Side-chain swaps in an antibody against a helix-turn-helix protein

The target was a helix-turn-helix protein from Eubacteriales, possibly a single domain of it: MSENTNRVLLRMQELLAERDWSIYKLAKESDIPYSSVNNIFIRNTCPTIVSLEKICKGFDVTLSEFFSYDTPIKQRTDLSTKERKIIHKYRELPRNDKKILEAYLDGLLKK

The starting binder was an antibody Fv: VH: QVQLKESGPGILQPSQTLSLTCSFSGFSNELAARFSSWIRQPSGKGLEWLAHIFLYGLKTYNPSLKSRLKISKDTSNNQVFLKITSVDTADTATYYCVQGEGEYWGQGTSVTVSS VL: DIVLTQSPGSLAVSLGQRATISCRASESYNEGYPDEFHWYQQKPGQPPKLLIYRHSNRASGIPDRFSGSGSRTDFTLTINPVEADDVATYYCQQHFRDRLTFGAGTKLEIK

Predicted structure:
């Protein structure tokens, strides 16, 4: 890595790769104009804090999870293999379908 | 001064794989922070974008050609590559390497796919 | 599917007169941001050369007689006054939704 590595941009690319998303998809999910997100990548810049909060919401991660560069997802907690598979499936769901699954789980737990 | 130099096979047969290399020279650290594109132009015709690759390796392809395209780079040697599989005569064109938002263009390399 | 329509396809102008070239995107993309449009000049036997970036900004070394304007889906390149050195083909280009799209080109000739 060079001394001028843009770690925020690198992390954004990692999260795009995990989701097989395009920049256009990220812009839609973050409610940010396409040109604004694309220019971060073209110009190798750092987004504003406001933009980064929107980007994190688009990725469905917290700021803490965004900045966890060195923590593999599989080693973050004491999760079984089965639990990790469920989490991966959840992350692939569209946002509305995530809400439906959460409601279903709450129902099974009699909440 | 930044210079871009494309190299390729010149002439190919149908069904072969076209391999192109773009080499950068005279660049600065700011150039390394940009993205690279491949664009082609058949003789006497317009420009067609093929692919681009961003600083950290994110790639985007022309959807009509995506199944045949592979872009990559070697940052340590300041090179960007393009492969086009299963070529035919429609792939005959001048191929350009482009850096940034169009600020730097190579001279182009002529590729002919002869039957 | 974005199509850039350039008009006219060819243009013959007397030295010292004004040349106007239009570029229109096929759909309105309610982006409030004109970052996405660029103009290129291509002389015979040469690669394209950036003239105007982000619809209205002259690239380095481009004389004042080249100007760009427009918004939304309608963009214009103006050359005033036209000089002999301006004989070339002119292309508009848009970078939107993860794609670079070029117009078909406009050939400028001197009468």
């Amino acid at each position: 890595m060079s001394e001028n590595t843009n770690r925020v941009l690198l992390r954004m690319q990692e999260l795009l790769a995990e989701r097989d998303w395009s920049i256009y998809k990220l812009a839609k999910e973050s409610d940010i104009p396409y040109s604004s997100v694309n220019n971060i990548f073209i110009r190798n810049t750092c987004p504003t804090i406001v933009s980064l909060e929107k980007i994190c919401k688009g990725f469905d991660v917290t700021l803490s999870e965004f900045f966890s560069y060195d923590t593999p997802i599989k080693q973050r907690t004491d999760l079984s293999t089965k639990e990790r598979k469920i989490i991966h499936k959840y992350r692939e769901l569209p946002r509305n379908d995530k809400k439906i699954l959460e409601a279903y789980l709450d129902g099974l737990l009699k909440k | 001064q930044v210079q871009l130099k494309e190299s390729g096979p010149g002439i190919l047969q149908p069904s072969q794989t076209l391999s192109l290399t773009c080499s950068f020279s005279g660049f600065s650290n700011e150039l390394a922070a940009r993205f690279s594109s491949w664009i082609r132009q058949p003789s006497g015709k317009g420009l067609e974008w093929l692919a681009h690759i961003f600083l950290y390796g994110l790639k985007t392809y022309n959807p009509s050609l995506k199944s045949r395209l592979k872009i990559s780079k070697d940052t340590s040697n300041n090179q960007v590559f393009l492969k086009i599989t299963s070529v035919d005569t429609a792939d005959t064109a001048t191929y350009y390497c482009v850096q940034g938002e169009g600020e730097y263009w190579g001279q182009g390399t002529s590729v002919t796919v002869s039957s | 599917d974005i199509v850039l329509t350039q008009s006219p396809g060819s243009l013959a102008v007397s030295l010292g007169q004004r040349a106007t070239i239009s570029c229109r995107a096929s759909e309105s993309y309610n982006e409030g941001y004109p970052d996405e449009f660029h103009w290129y000049q291509q002389k015979p036997g040469q690669p394209p050369k950036l003239l105007i970036y982000r619809h209205s900004n002259r690239a380095s070394g481009i004389p004042d007689r080249f100007s760009g304007s427009g918004s939304r889906t309608d963009f214009t390149l103006t050359i005033n006054p036209v000089e002999a050195d301006d004989v070339a083909t002119y292309y508009c280009q848009q970078h939107f939704r993860d794609r670079l799209t070029f117009g078909a080109g406009t050939k400028l000739e001197i009468k």

Binder residues carry the prefix HC or LC, for heavy or light chain, and are numbered sequentially along each chain. Unprefixed residues belong to the target. The structures and binding effects, however plausible, were all computed rather than measured.

The site was largely helical. HC Y56 lay against T5, N6, L9 and L10, while HC F35, HC F54 and HC L58 together covered a hydrophobic patch of I23, F41 and I42, beside R43 and N44. The light chain met S22, Y24 and the stretch from P33 to S35. The starting design was the first baseline, and only a variant that improved on the baseline replaced it.

The first trial, HC G57→P / LC E36→I, was predicted to be harmful. The isoleucine reached N38 as well as S35, but HC L58 lost its packing and backbone hydrogen bond with Q13, and HC Y56 left T5. Proline may have distorted the loop carrying both residues, though the swaps were not separated.

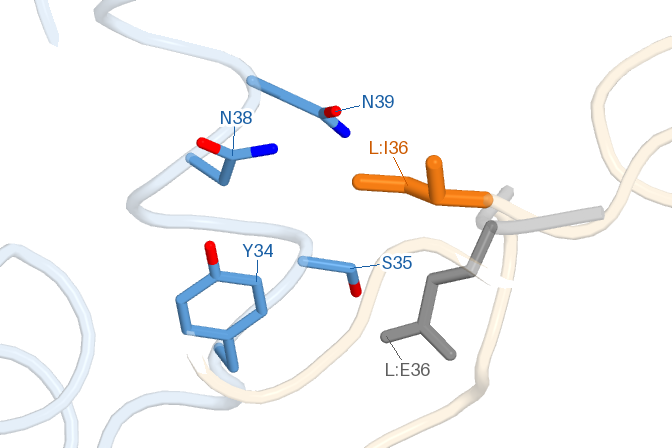
LC E36→I near target Y34, S35, N38 and N39, with the old side chain gray, the new one orange and target residues blue. Here and below, any dashes link polar atoms that lie close in one sampled model; some don't hold up in repeat predictions, and the text doesn't count them.

HC A33→S / LC R97→K was predicted to be helpful and became the baseline. Lysine still lay against Y24, without arginine's hydrogen bond. The serine made no lasting contact, but its neighbor HC R34 settled onto I42, R43 and N44, while HC L58 lost its hydrogen bond to Q13. Neither swap could be credited alone.

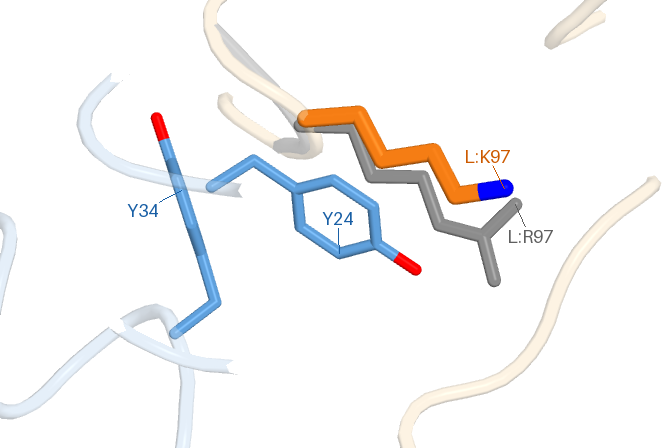
LC R97→K beside target Y24 and Y34.

The next trial, HC F35→A / HC Y56→D, was predicted to be very harmful. The variant could not be placed reliably on the target. The phenylalanine had covered I42 and the tyrosine the surface around L9 and L10, so removing both rings probably stripped away too much nonpolar packing.

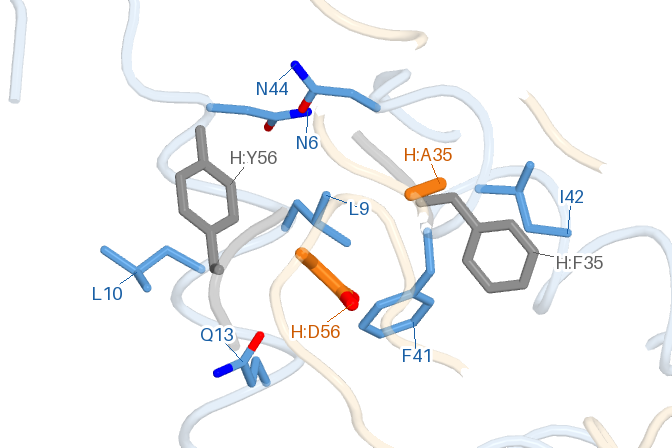
HC Y56→D / HC F35→A laid onto the baseline's pose, with target N6, L9, L10, Q13 and I42.

A harmful effect was predicted for HC R34→G / HC L55→S / LC Y33→R. Glycine gave up the contacts with I42, R43 and N44, serine still met N44, and the new arginine only grazed P33, where tyrosine had packed. Lost packing or a looser glycine-containing loop may have outweighed a new contact between LC F96 and Y24.

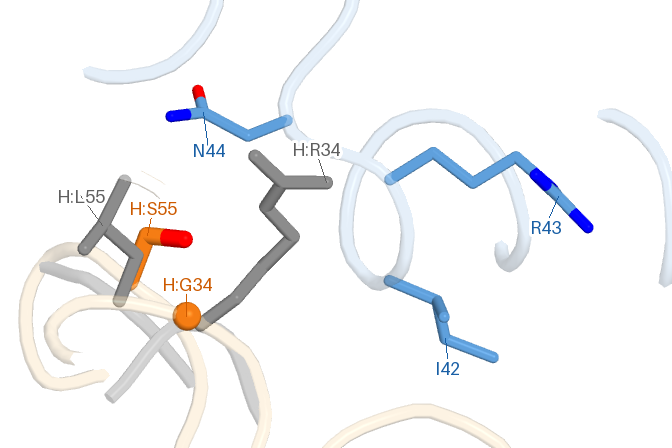
HC R34→G / HC L55→S beside target I42, R43 and N44.

HC F35→Y / HC E101→K was predicted to be strongly harmful. In the baseline, the glutamate rested on I42 and formed a salt bridge with R43. Lysine did neither, and HC R34 also slipped off I42, although the tyrosine stayed there. Reversing a charge that faced an arginine was a likely cost, and the added hydroxyl may have been another.

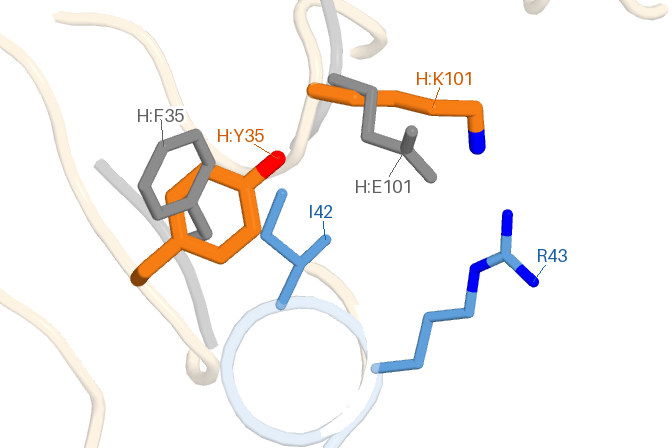
HC E101→K / HC F35→Y with target I42 and R43.

For HC F35→Y / HC E101→D / LC K97→M, the prediction was again very harmful. Tyrosine and aspartate both touched I42, and methionine took over lysine's packing on Y24. However, the salt bridge disappeared and HC R34 left the target, despite new backbone hydrogen bonds to Q13 elsewhere. Aspartate, a methylene shorter than glutamate, may not have reached R43, but the tyrosine shared with the previous trial also remained suspect.

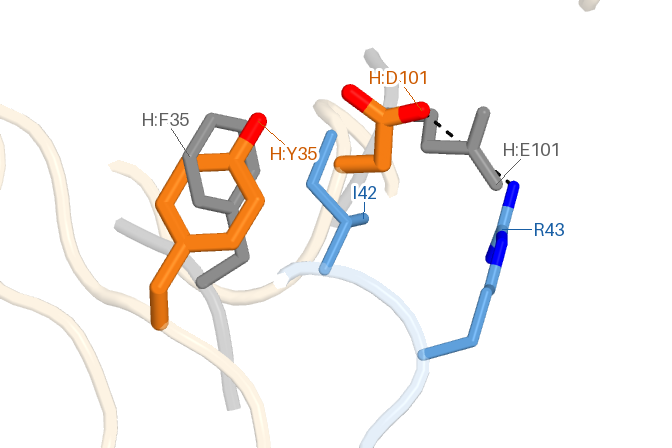
HC E101→D / HC F35→Y with target I42 and R43.

The single swap LC Y29→D was predicted to be helpful and was carried forward. Tyrosine had found no stable partner, whereas aspartate formed a hydrogen bond to the backbone of Y34. LC H95 also gained packing on Y34, and LC F96 on Y24. Y34 lay at the start of a helix, where exposed backbone amides tend to welcome a carboxylate, which plausibly explained the gain.

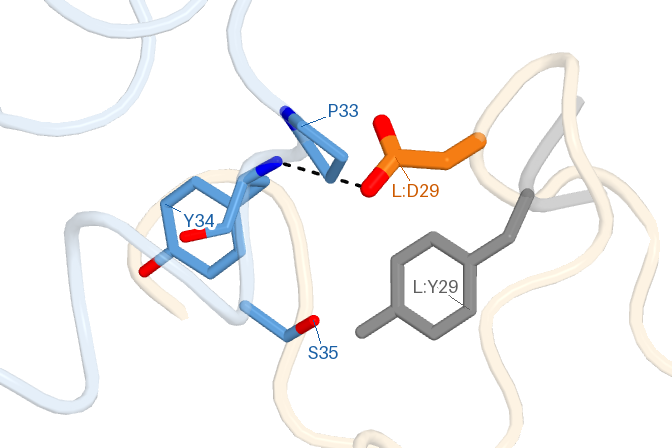
LC Y29→D beside target P33, Y34 and S35.

HC F35→A / LC E36→N came out as harmful in the prediction. Alanine still touched I42 and made a backbone hydrogen bond with it, but HC E101 lost its packing there and HC R34 came close to the similarly charged R43. Asparagine only brushed S35, as glutamate had, so the missing ring seemed the likelier cause.

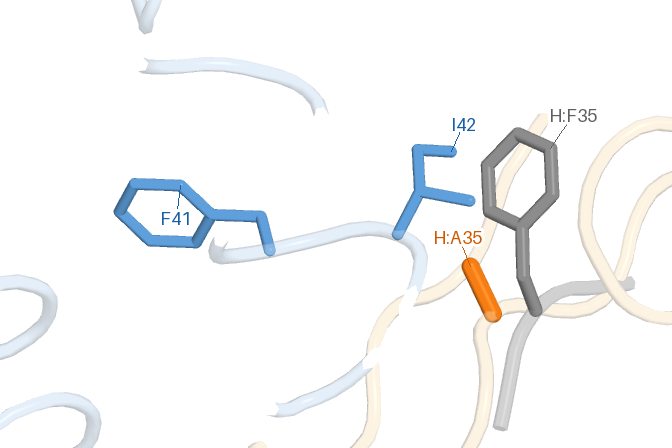
HC F35→A next to target F41 and I42.

On its own, HC Y56→S was predicted to be harmful. Serine kept the backbone hydrogen bond to Q13 and added one from its side chain. It gave up the packing on N6, L9 and L10 and the bond to the N6 backbone, and the HC E101 salt bridge also lapsed. A small polar group apparently could not replace a ring spanning the helix surface.

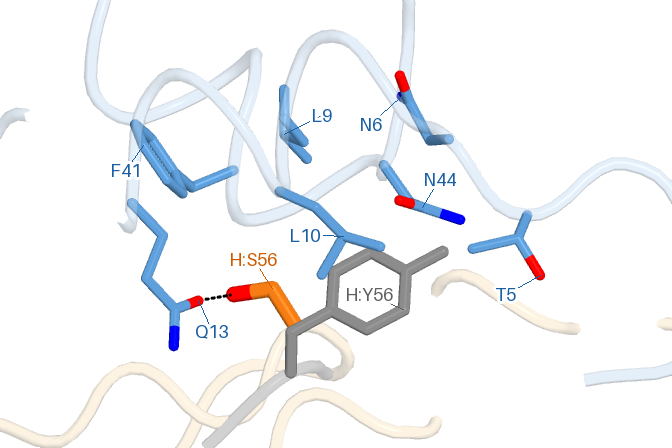
HC Y56→S among target N6, L9, L10 and Q13.

HC R34→M / LC E36→N was predicted to be harmless but no better, so the baseline stood. Methionine rested on N44 in place of arginine's contacts with I42 and R43, and asparagine drifted clear of S35. Meanwhile LC D29 gained hydrogen bonds to S35, and LC H95 reached I42. The arginine's contacts thus appeared replaceable.

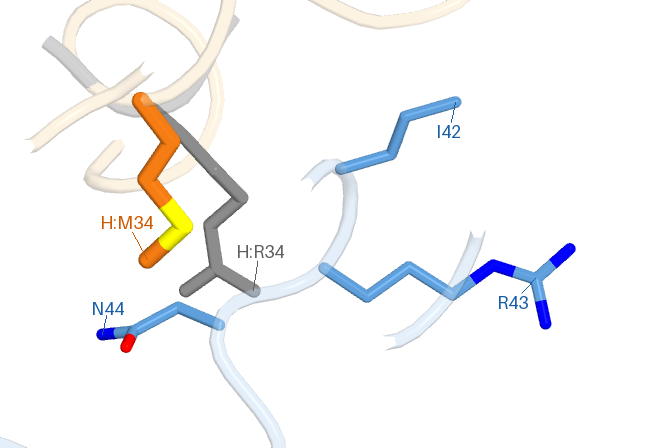
HC R34→M beside target I42, R43 and N44.

The trial of HC T60→Y / LC E31→L / LC E36→N was predicted to be helpful, and all three swaps entered the baseline. Neither HC T60 nor LC E31 had held a steady contact in the preceding baseline. Tyrosine now lay against S22 and I23 and hydrogen-bonded to the I23 backbone, while leucine covered D31 and P33 as LC Y33 withdrew from P33. The asparagine stayed off the target, and LC H95 gained I42. Extra packing at the edges of the site probably contributed, although no swap was isolated.

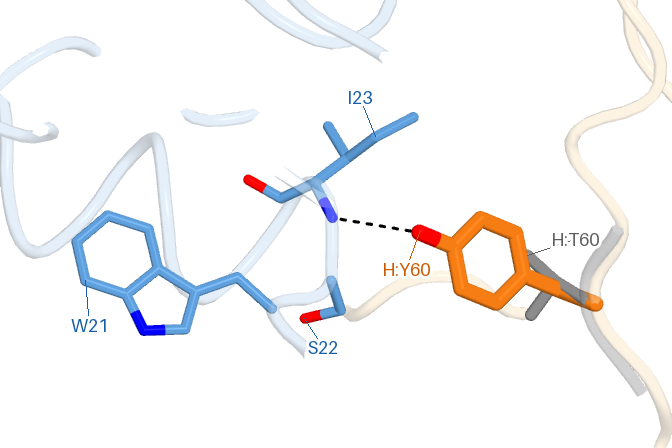
HC T60→Y near target W21, S22 and I23.

HC F35→I / HC G57→Y / LC F96→V was predicted to be severely harmful. Isoleucine remained on I42, and the tyrosine packed against Q13 as the surrounding backbone hydrogen bonds rearranged. Valine merely skimmed Y34, where phenylalanine had engaged both Y24 and Y34. Losing either ring could have been costly, as could replacing a glycine that the loop may have needed.

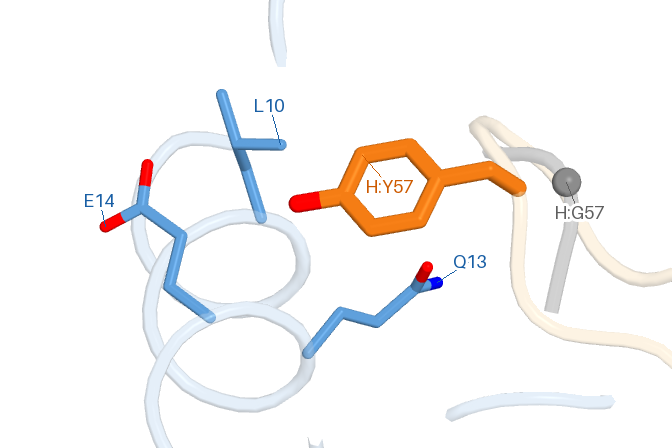
HC G57→Y near target L10, Q13 and E14.

The prediction for HC L55→A / LC R54→H was neutral, and the pair was not kept. Alanine preserved leucine's contact with N44, which HC Y56 now also reached. Histidine made no lasting contact and removed a positive charge near R43. That relief might have been expected to help, and the contacts did not explain why the pair brought no gain.

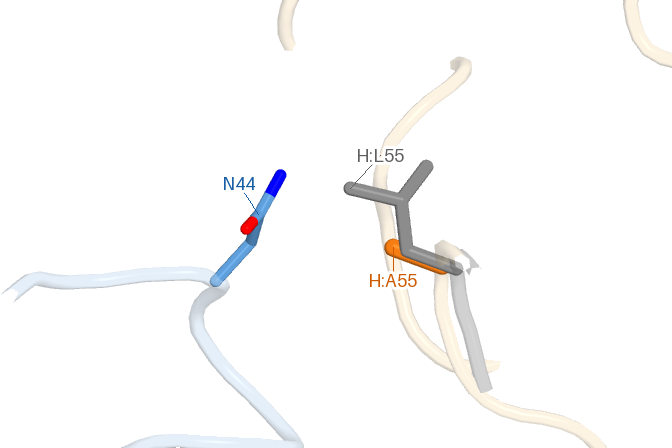
HC L55→A beside target N44.

HC R34→L / LC Y33→S was likewise predicted to be harmless, leaving the baseline unchanged. Leucine kept arginine's contact with N44 but not with R43. Serine packed against P33 and hydrogen-bonded to S35, which tyrosine had only grazed. Either both positions were tolerant or the changes offset each other.

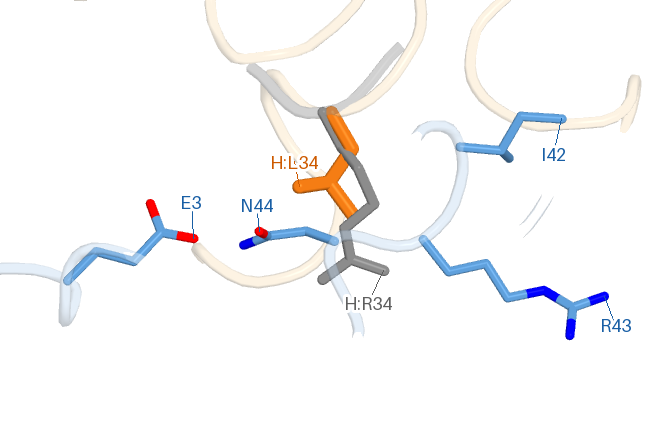
HC R34→L with target E3, I42, R43 and N44.

LC D98→Y was predicted to be very harmful, and no dependable binding arrangement emerged. The aspartate had hydrogen-bonded to S22, Y34 and the backbone of Y24 while packing against both tyrosines. Its compact carboxylate sat at the start of a helix, and a bulky neutral ring presumably could neither fit there nor rebuild that network.

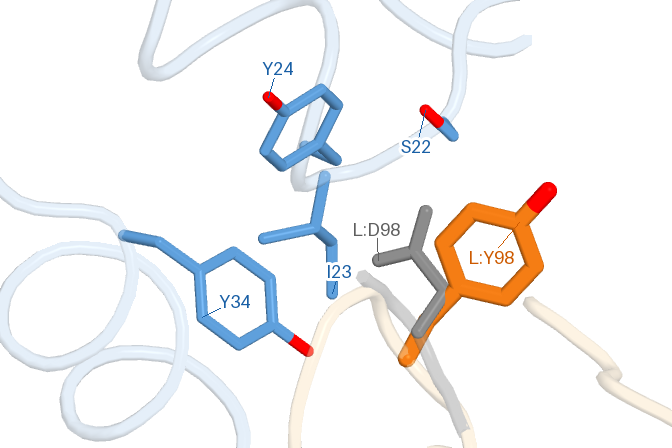
LC D98→Y at target S22, I23, Y24 and Y34.

The best design overall came from the eleventh trial. It carried HC A33→S / HC T60→Y / LC Y29→D / LC E31→L / LC E36→N / LC R97→K and was predicted to be a far better binder than the start.

Its sequence was: VH: QVQLKESGPGILQPSQTLSLTCSFSGFSNELASRFSSWIRQPSGKGLEWLAHIFLYGLKYYNPSLKSRLKISKDTSNNQVFLKITSVDTADTATYYCVQGEGEYWGQGTSVTVSS VL: DIVLTQSPGSLAVSLGQRATISCRASESDNLGYPDNFHWYQQKPGQPPKLLIYRHSNRASGIPDRFSGSGSRTDFTLTINPVEADDVATYYCQQHFKDRLTFGAGTKLEIK

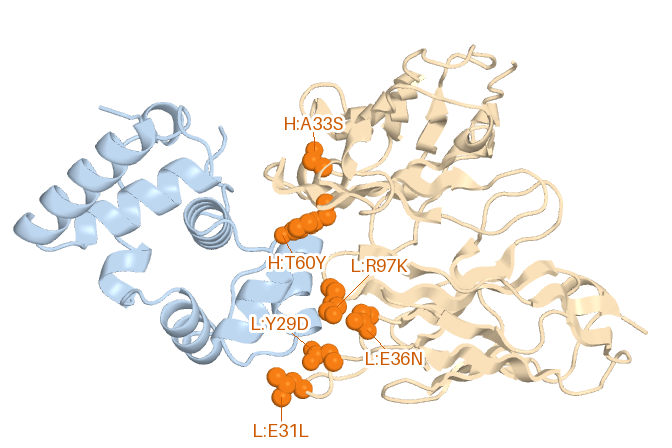
The final complex, with the target pale blue, the binder pale orange and side chains that differ from the start as orange spheres.

For this target, the predictions favored short carboxylates at the starts of helices and aromatic rings over nonpolar surfaces. Single swaps gave the clearest evidence, supporting LC D98 by S22 and Y24, LC D29 at the Y34 backbone, and HC Y56 across N6, L9 and L10. Combined swaps gave less direct support to HC F35 on I42, HC E101 reaching R43, LC F96 against Y24 and Y34, and added packing from HC Y60 and LC L31. HC F54 and HC L58 covered the hydrophobic patch but were never varied, while HC position 34 appeared to accept methionine or leucine.

The predictions argued against a bulky ring at LC position 98 and a small polar residue at HC position 56. More tentatively, they disfavored shortening HC E101 or reversing its charge, and replacing HC F35, HC G57 or LC F96. Extra hydrogen bonds to Q13 did not rescue variants that had given up aromatic packing or the salt bridge to R43.